A nanobody against 4-oxalocrotonate tautomerase, one edit at a time

The surface that the binder comes to cover on 4-oxalocrotonate tautomerase from Paraburkholderia phenazinium is made of two helical stretches and a short piece of loop. The binder is a nanobody, a single antibody domain with three variable loops called CDR1, CDR2 and CDR3. Every structure and every effect on binding described here comes from a computer prediction, and none has been measured.

The target sequence is: MPGISVNLSGTPNAALSRTVARELTSLTCTLLDKKPVNTTVAVQYIALEDWFINEQSLAELGKNSFRLTVSITEGTNTKFQIAAYHKAAFELLSKLLDEVHPHSNVHVVECSAAGYGYEGVTQEYRHQHAS

The starting nanobody is: QVQLVESGGGLAKPGGSLRLSCVATGTTFRLSTLGWYRQAPGKDRELVAEIKPVGSTKYADSVKGRFTISRDDAKNAVYLQMSDLKSEDTAVYYCNINAGRRVGGGFIVEDYWGQGTRVTVSS

Here is the predicted structure of the unmutated complex.
């Protein structure tokens, strides 16, 4: 059930988006024990002149950046899995982009099963009716 | 085991062209940054060109507009097309694979180097 949202600096690039979606799905499923069929990835681009760190644009800094947000069901992953994911995701995205600023970040958001779902059905309902 | 086989070096005249090739076995290029470096006698090894997994390229200022790096991931090959060669381009050229791969609880990066191919540009 992971929902992945990634903001990348720069101009839209279909090949990069496809690679990022593929690699984040694989990484998330491998490290957080998730299923690919339940994993969604949305990729969005923010122009270098519209992304600021300490009041300077990425265009002025000559850098790229990313912000990765991964929503998962609370209680399904350990602190060690989440820590490993933070490290691996940062390294992966830094490998795919040029000149990544150190402020680039990863957010793993744990959601209540009752407040999280798809197809109009909560994860709590799915867990109770999984047979 | 990773093995890198470089080819295409040799003797050229100023203004001439050479095409370097590097073919790898024992790894895949999928998440790898591929590069060419060179080292002239008595000098430090320097970056000539590199190409990232999604195709973006970087060149040393001294070779911009004259050299082109390319990759063929299906053949596990990286190429350096050298044009308008100058005596200053004389060096041993090394293929580099900066491989990214998943292992257990992480993502690691490892460098692999070829043994080098000599390019001599002289009149």
């Amino acid at each position: 059930m992971p929902g992945i949202s990634v903001n990348l600096s720069g101009t839209p690039n279909a090949a990069l988006s496809r690679t990022v979606a593929r690699e984040l799905t694989s990484l998330t499923c491998t490290l957080l024990d998730k299923k690919p069929v339940n994993t969604t990835v949305a990729v969005q681009y923010i122009a270098l002149e519209d992304w600021f760190i300490n009041e300077q644009s990425l265009a002025e800094l000559g850098k790229n950046s990313f912000r990765l947000t991964v929503s998962i069901t609370e209680g399904t992953n350990t602190k060690f899995q989440i820590a490993a994911y933070h490290k691996a995701a940062f390294e992966l995205l830094s490998k795919l982009l040029d000149e990544v600023h150190p402020h680039s970040n990863v957010h793993v958001v744990e959601c209540s099963a009752a407040g999280y779902g798809y197809e109009g059905v909560t994860q709590e309902y799915r867990h109770q009716h999984a047979s | 085991q990773v093995q890198l086989v470089e080819s295409g070096g040799g003797l050229a005249k100023p203004g001439g062209s050479l095409r370097l090739s590097c073919v790898a076995t024992g790894t895949t290029f999928r998440l790898s940054t591929l590069g060419w470096y060179r080292q002239a006698p008595g000098k430090d090894r320097e970056l000539v060109a590199e190409i990232k997994p999604v195709g973006s390229t970087k060149y040393a200022d001294s070779v911009k507009g004259r050299f082109t790096i390319s990759r063929d991931d299906a053949k596990n090959a990286v190429y350096l097309q050298m044009s308008d060669l100058k005596s200053e381009d004389t060096a041993v050229y090394y293929c580099n694979i900066n491989a990214g791969r998943r292992v257990g609880g992480g993502f690691i990066v490892e460098d692999y180097w070829g043994q080098g191919t000599r390019v001599t540009v002289s009149s």

Residues are numbered sequentially along each chain, without an antibody numbering scheme. On the target, one helical stretch contributes L16, T19, R22, E23, S26, L27, T30 and L31. The other contributes A84, A88, E91, L92, S94, K95 and L96, and the loop after it adds L97 and D98. Each mutant carries one edit to the nanobody and is compared with the baseline, the leading design at that point. The first baseline is the starting nanobody, which the prediction cannot place on the target with any certainty.

V54I, in CDR2, underperforms in silico. Isoleucine adds a carbon to valine and keeps its branch next to the backbone. Neither version settles into a reliable position on the target, so there are no trustworthy contacts to explain the difference.

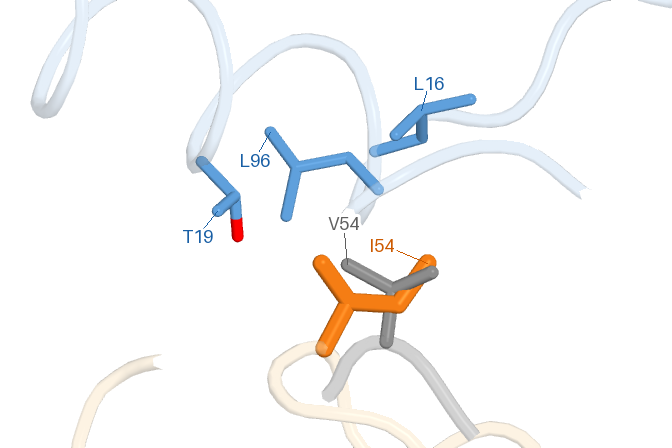
V54I is shown with target L16, T19 and L96, with the old side chain in gray, the new one in orange and target residues in blue. Each close-up shows one of several predicted models, with close polar atoms joined by dashes; only those that persist from model to model count as bonds in the text.

G106S, in CDR3, is predicted to be deleterious. Serine adds a small polar side chain and restricts a backbone that glycine leaves flexible. That could matter in a long loop, but the complex is uncertain before and after, and the cause stays open.

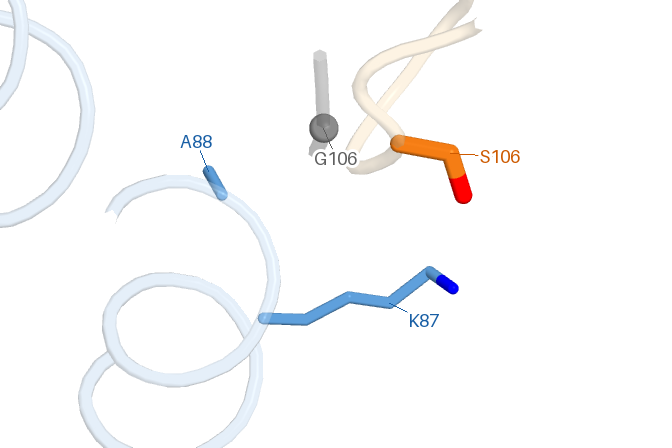
G106S is shown with target K87 and A88.

With S56E, in CDR2, predicted binding is reduced. A short, neutral side chain becomes a longer, negatively charged one. The nanobody still has no dependable placement, so the loss cannot be traced to a particular target residue.

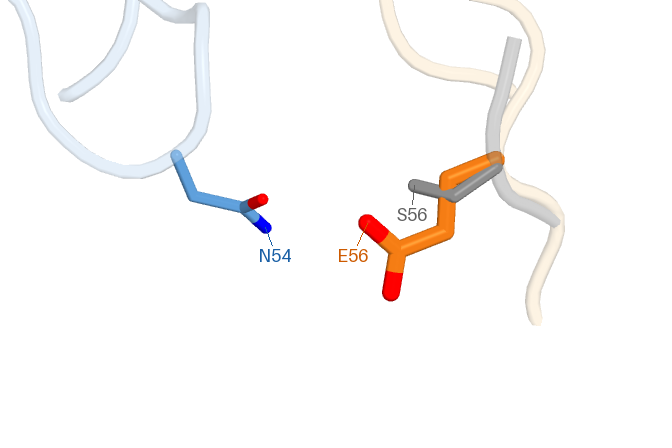
S56E is shown with target N54, with the old binder laid onto the new pose.

V54D is predicted to weaken binding. Aspartate puts a charge where CDR2 had a small hydrophobic group, and charges are costly to bury without a partner. Whether that happens here is unclear, because the binding geometry remains unresolved.

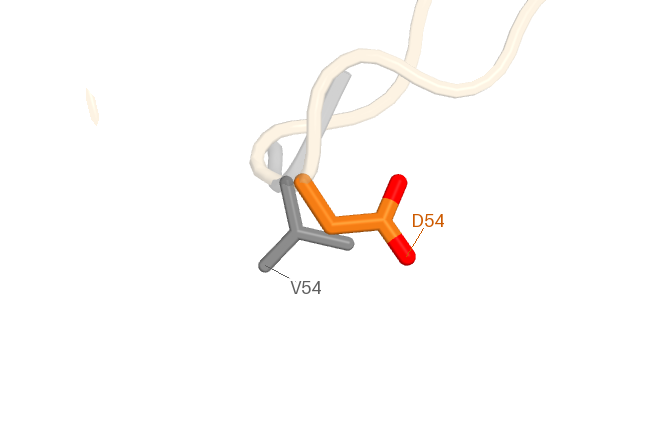
V54D is shown with the old binder laid onto the new pose and no target residue near enough to draw.

The mutant G100H, in CDR3, is expected to be a weaker binder. Histidine introduces a polar ring where there was no side chain, and again no credible complex emerges to explain the result. The starting nanobody remains the baseline.

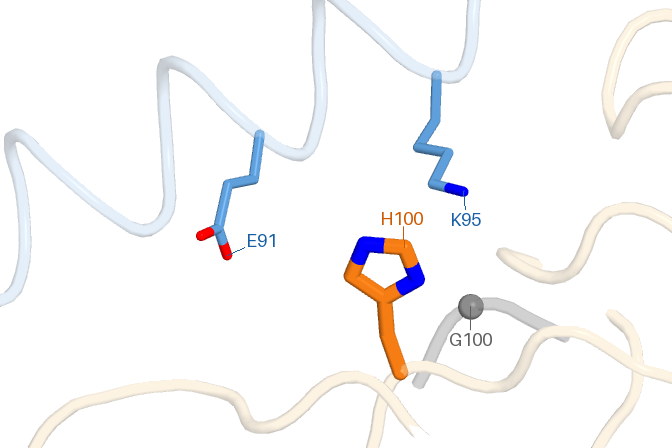
G100H is shown with target E91 and K95.

R102L, in CDR3, outperforms the baseline in silico and is carried forward. The nanobody now takes up a defined position, with its L102 resting against target S26, L27, T30 and L31. Two leucines and the methyl group of a threonine make this a largely hydrophobic patch. A plausible reading is that leucine can be buried there comfortably, whereas the charged tip of arginine needs water or a polar partner. With a defined complex, we can begin to read edits through their contacts.

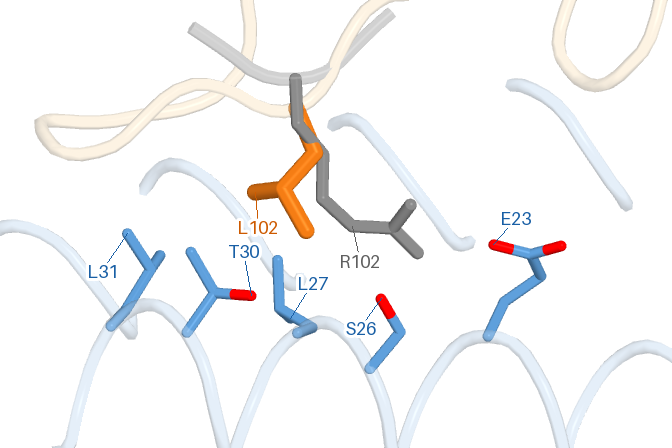
R102L is shown with target E23, S26, L27, T30 and L31.

K52N, in CDR2, is predicted to be strongly deleterious. In the baseline, the nanobody's K52 donates hydrogen bonds to the backbone of target S94 and L97 and lies against L97 and D98. With asparagine, the whole placement becomes uncertain. The end of a helix exposes backbone carbonyls that suit a positive amino group, and asparagine, shorter and neutral, probably cannot reach or satisfy them in the same way.

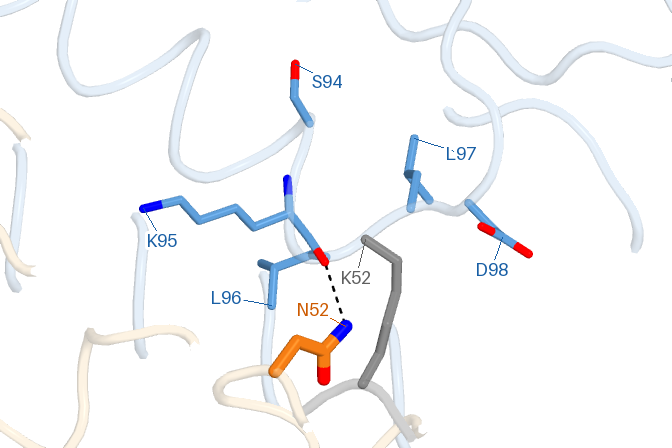
K52N is shown with target S94, K95, L96, L97 and D98.

N98H, in CDR3, underperforms in silico. The nanobody's N98 hydrogen-bonds to target K95 through both its backbone and its side chain. Histidine keeps the backbone bond and loses the other. The asparagine amide seems to put an acceptor just where the lysine can use it, a geometry that the bulkier ring does not reproduce.

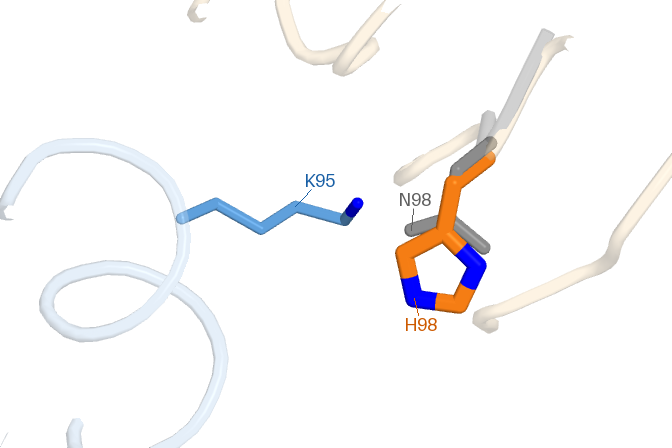
N98H is shown with target K95.

For V103L, in CDR3, predicted binding is essentially unchanged, and the baseline keeps valine. Both side chains only graze target T30 and L31. Although this position is next to the nanobody's L102, it appears to lie at the rim of the interface, where an extra carbon finds little to do.

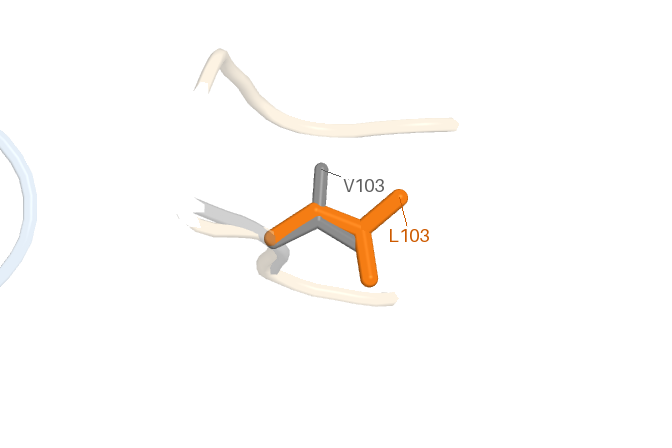
V103L is shown with no target residue close enough to be drawn.

V54L is predicted to strengthen binding, and it joins R102L in the baseline. Leucine touches the same target residues as valine did: L16, T19 and L96. The contacts change elsewhere, as the nanobody's P53 and V109 come to rest against target K95 and its K52 gives up close packing with L97 and D98. Leucine branches farther from the backbone and may fit this hydrophobic patch in a way that slightly reseats the nanobody. Isoleucine and aspartate were tried here before there was a defined complex, so their losses are not a clean comparison with leucine.

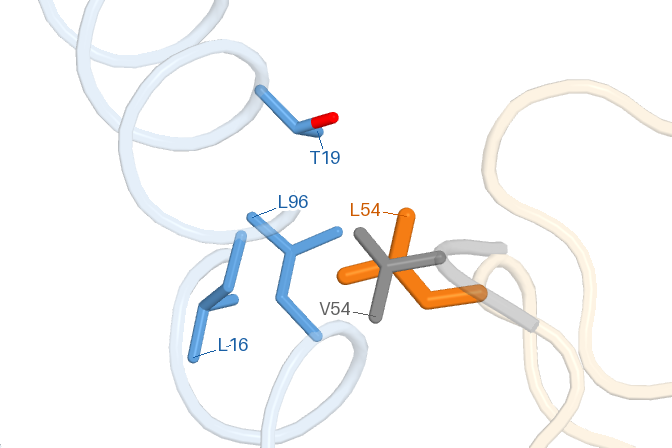
V54L is shown with target L16, T19 and L96.

T28S, in CDR1, is predicted to be neutral and is not kept. Neither threonine nor serine makes lasting contact with the target, so removing a methyl group here probably leaves the interface as it was.

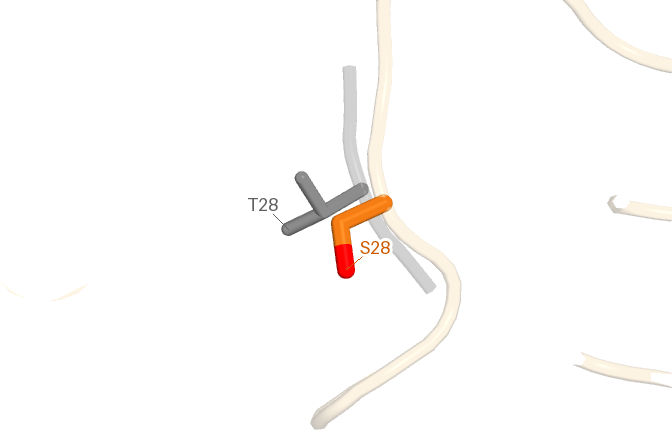
T28S is shown with no target residue within drawing range.

F107Y, in CDR3, is expected to be a much weaker binder. The nanobody's F107 lies across target A88, E91, L92 and K95. Tyrosine keeps these contacts apart from the one with K95, a modest change for so large a drop. Its only addition is a hydroxyl, which gains no hydrogen bond to the target and may be crowded or deprived of water in a place that suits a plain hydrocarbon ring.

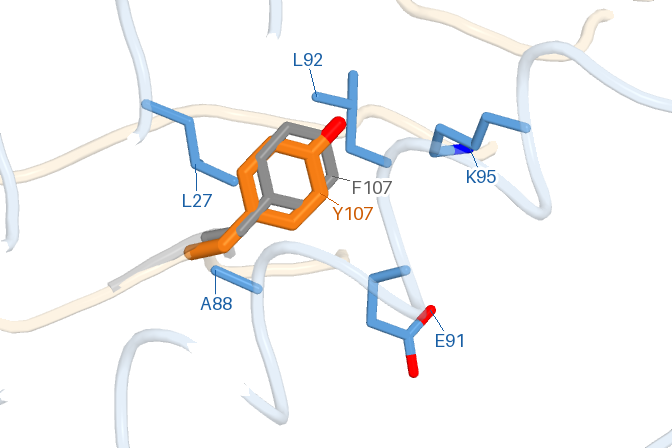
F107Y is shown with target L27, A88, E91, L92 and K95.

With L31E, in CDR1, predicted binding is sharply reduced. The nanobody's L31 sits against target E23 and L92, bridging the two helices, and with glutamate the complex is no longer well defined. The edit removes a hydrophobic partner for L92 and would bring a negative charge close to E23. Either effect could account for the loss.

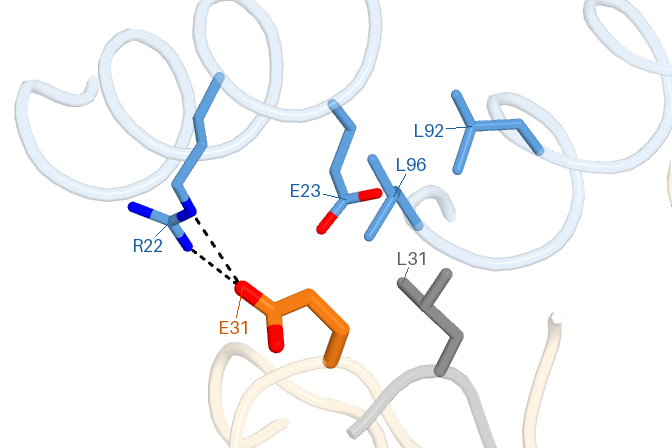
The nanobody edit L31E is shown with target R22, E23, L92 and L96.

G100L is predicted to be beneficial, making the baseline V54L/G100L/R102L. Glycine only brushed target K95, whereas leucine nestles against both E91 and K95. These residues are charged at their tips, but their hydrocarbon stems offer a surface that leucine can cover. Histidine underperformed at this position, though in a nanobody with no settled placement, so added bulk should not be assumed to help on its own.

The neighbors adjust too. The nanobody's T33 gains a hydrogen bond to target K95, its F107 trades E91 and K95 for L27, and its L102 loses touch with S26. The benefit may come from this rearrangement as well as from the leucine itself.

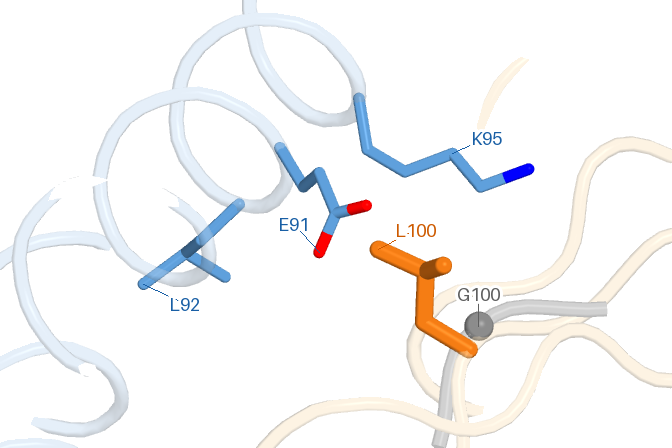
G100L is shown with target E91, L92 and K95.

R30W, in CDR1, underperforms by a wide margin in silico. The nanobody's R30 forms a salt bridge with target E23, despite lying near the positive R22. Tryptophan replaces that bridge with a hydrogen bond to E23 and leans on L92. Elsewhere, the nanobody's L100 gains contact with target L92 and its F107 moves from L27 to E91, while its K52 loses K95 and its L54 loses L16. The new contacts apparently cannot pay for the missing charge pair and the disturbance across all three loops.

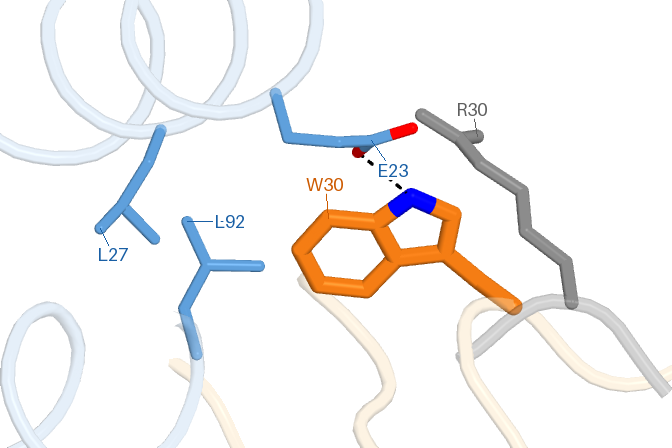
R30W is shown with target E23, L27 and L92, with the old binder laid onto the new pose.

L31A is predicted to weaken binding greatly. Alanine cuts back the nanobody side chain that reached target E23 and L92, and the placement again becomes unreliable. Unlike glutamate, alanine brings no charge, so repulsion cannot explain both losses. The simplest inference covering the two is that this position needs leucine's hydrophobic bulk.

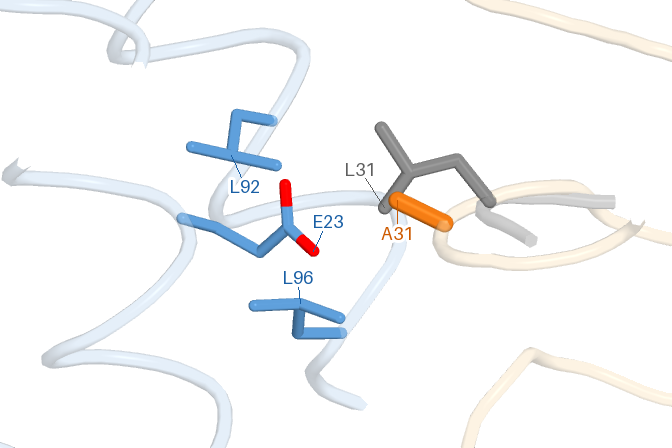
The nanobody edit L31A is shown with target E23, L92 and L96.

For L102F, predicted binding is much reduced. The nanobody's leucine contacts target L27, T30 and L31, while phenylalanine keeps only L27. The nanobody's F107 also loses L27 and L92, and its T33 loses the hydrogen bond to K95. The rigid ring probably fits the patch poorly and displaces the rest of CDR3. Taken with the original arginine, this suggests that position 102 needs the right shape as well as a hydrophobic character.

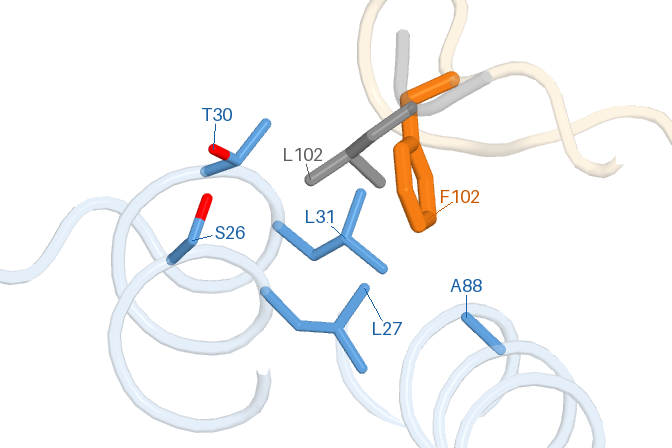
L102F is shown with target S26, L27, T30 and L31.

S56G leaves predicted binding about the same, and the baseline keeps serine. The nanobody's S56 hydrogen-bonds to target D98, whereas glycine only skims it, and the nanobody's K52 also loses contact with K95. The serine's bond evidently adds little, perhaps because water can replace it. The earlier loss with glutamate would fit repulsion from D98, although that mutant had no reliable placement to confirm it.

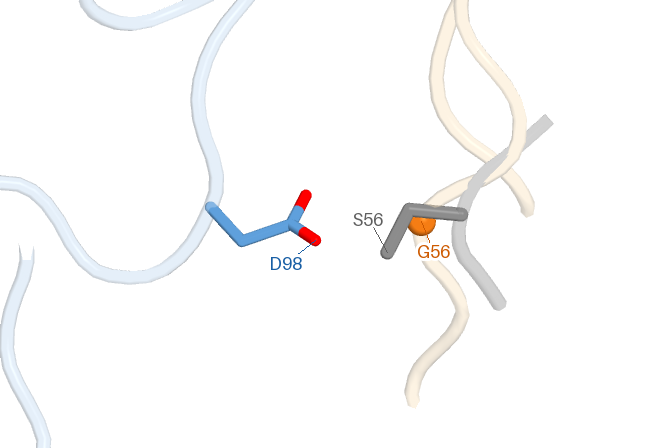
S56G is shown with target D98.

The best design overall is V54L/G100L/R102L. It is expected to be a far stronger binder than the starting nanobody, though its modelled interface is only moderately certain.

Its sequence is: QVQLVESGGGLAKPGGSLRLSCVATGTTFRLSTLGWYRQAPGKDRELVAEIKPLGSTKYADSVKGRFTISRDDAKNAVYLQMSDLKSEDTAVYYCNINALRLVGGGFIVEDYWGQGTRVTVSS

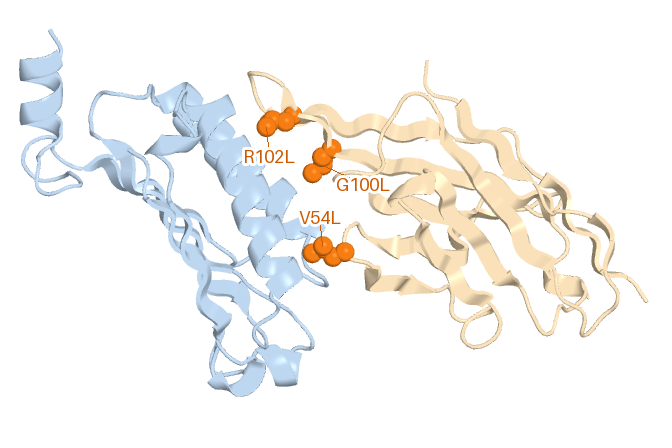
The whole final complex is shown with the target in pale blue, the binder in pale orange and the side chains that differ from the start as orange spheres.

On this target, the predictions favor well-fitted hydrophobic side chains along the two helices. They favor leucine at nanobody position 102 against target L27, T30 and L31, at 54 against L16 and T19, at 31 against E23 and L92, and at 100 against the stems of E91 and K95. At nanobody position 107, they favor phenylalanine, which covers target L27, A88 and L92.

Around these, they favor specific polar partners. The nanobody's R30 pairs with target E23, and its K52 bonds to the backbone of S94 and L97 and forms a salt bridge with D98. Target K95 is a hub, hydrogen-bonded by the nanobody's N98 and T33 and flanked by its K52, P53 and L100.

The predictions disfavor a charged or much smaller side chain at nanobody position 31, arginine or phenylalanine at 102, and an added hydroxyl at 107. They also disfavor asparagine at 52, histidine at 98 and tryptophan at 30. Serine at 28, glycine at 56 and leucine at 103 are tolerated, with no predicted gain.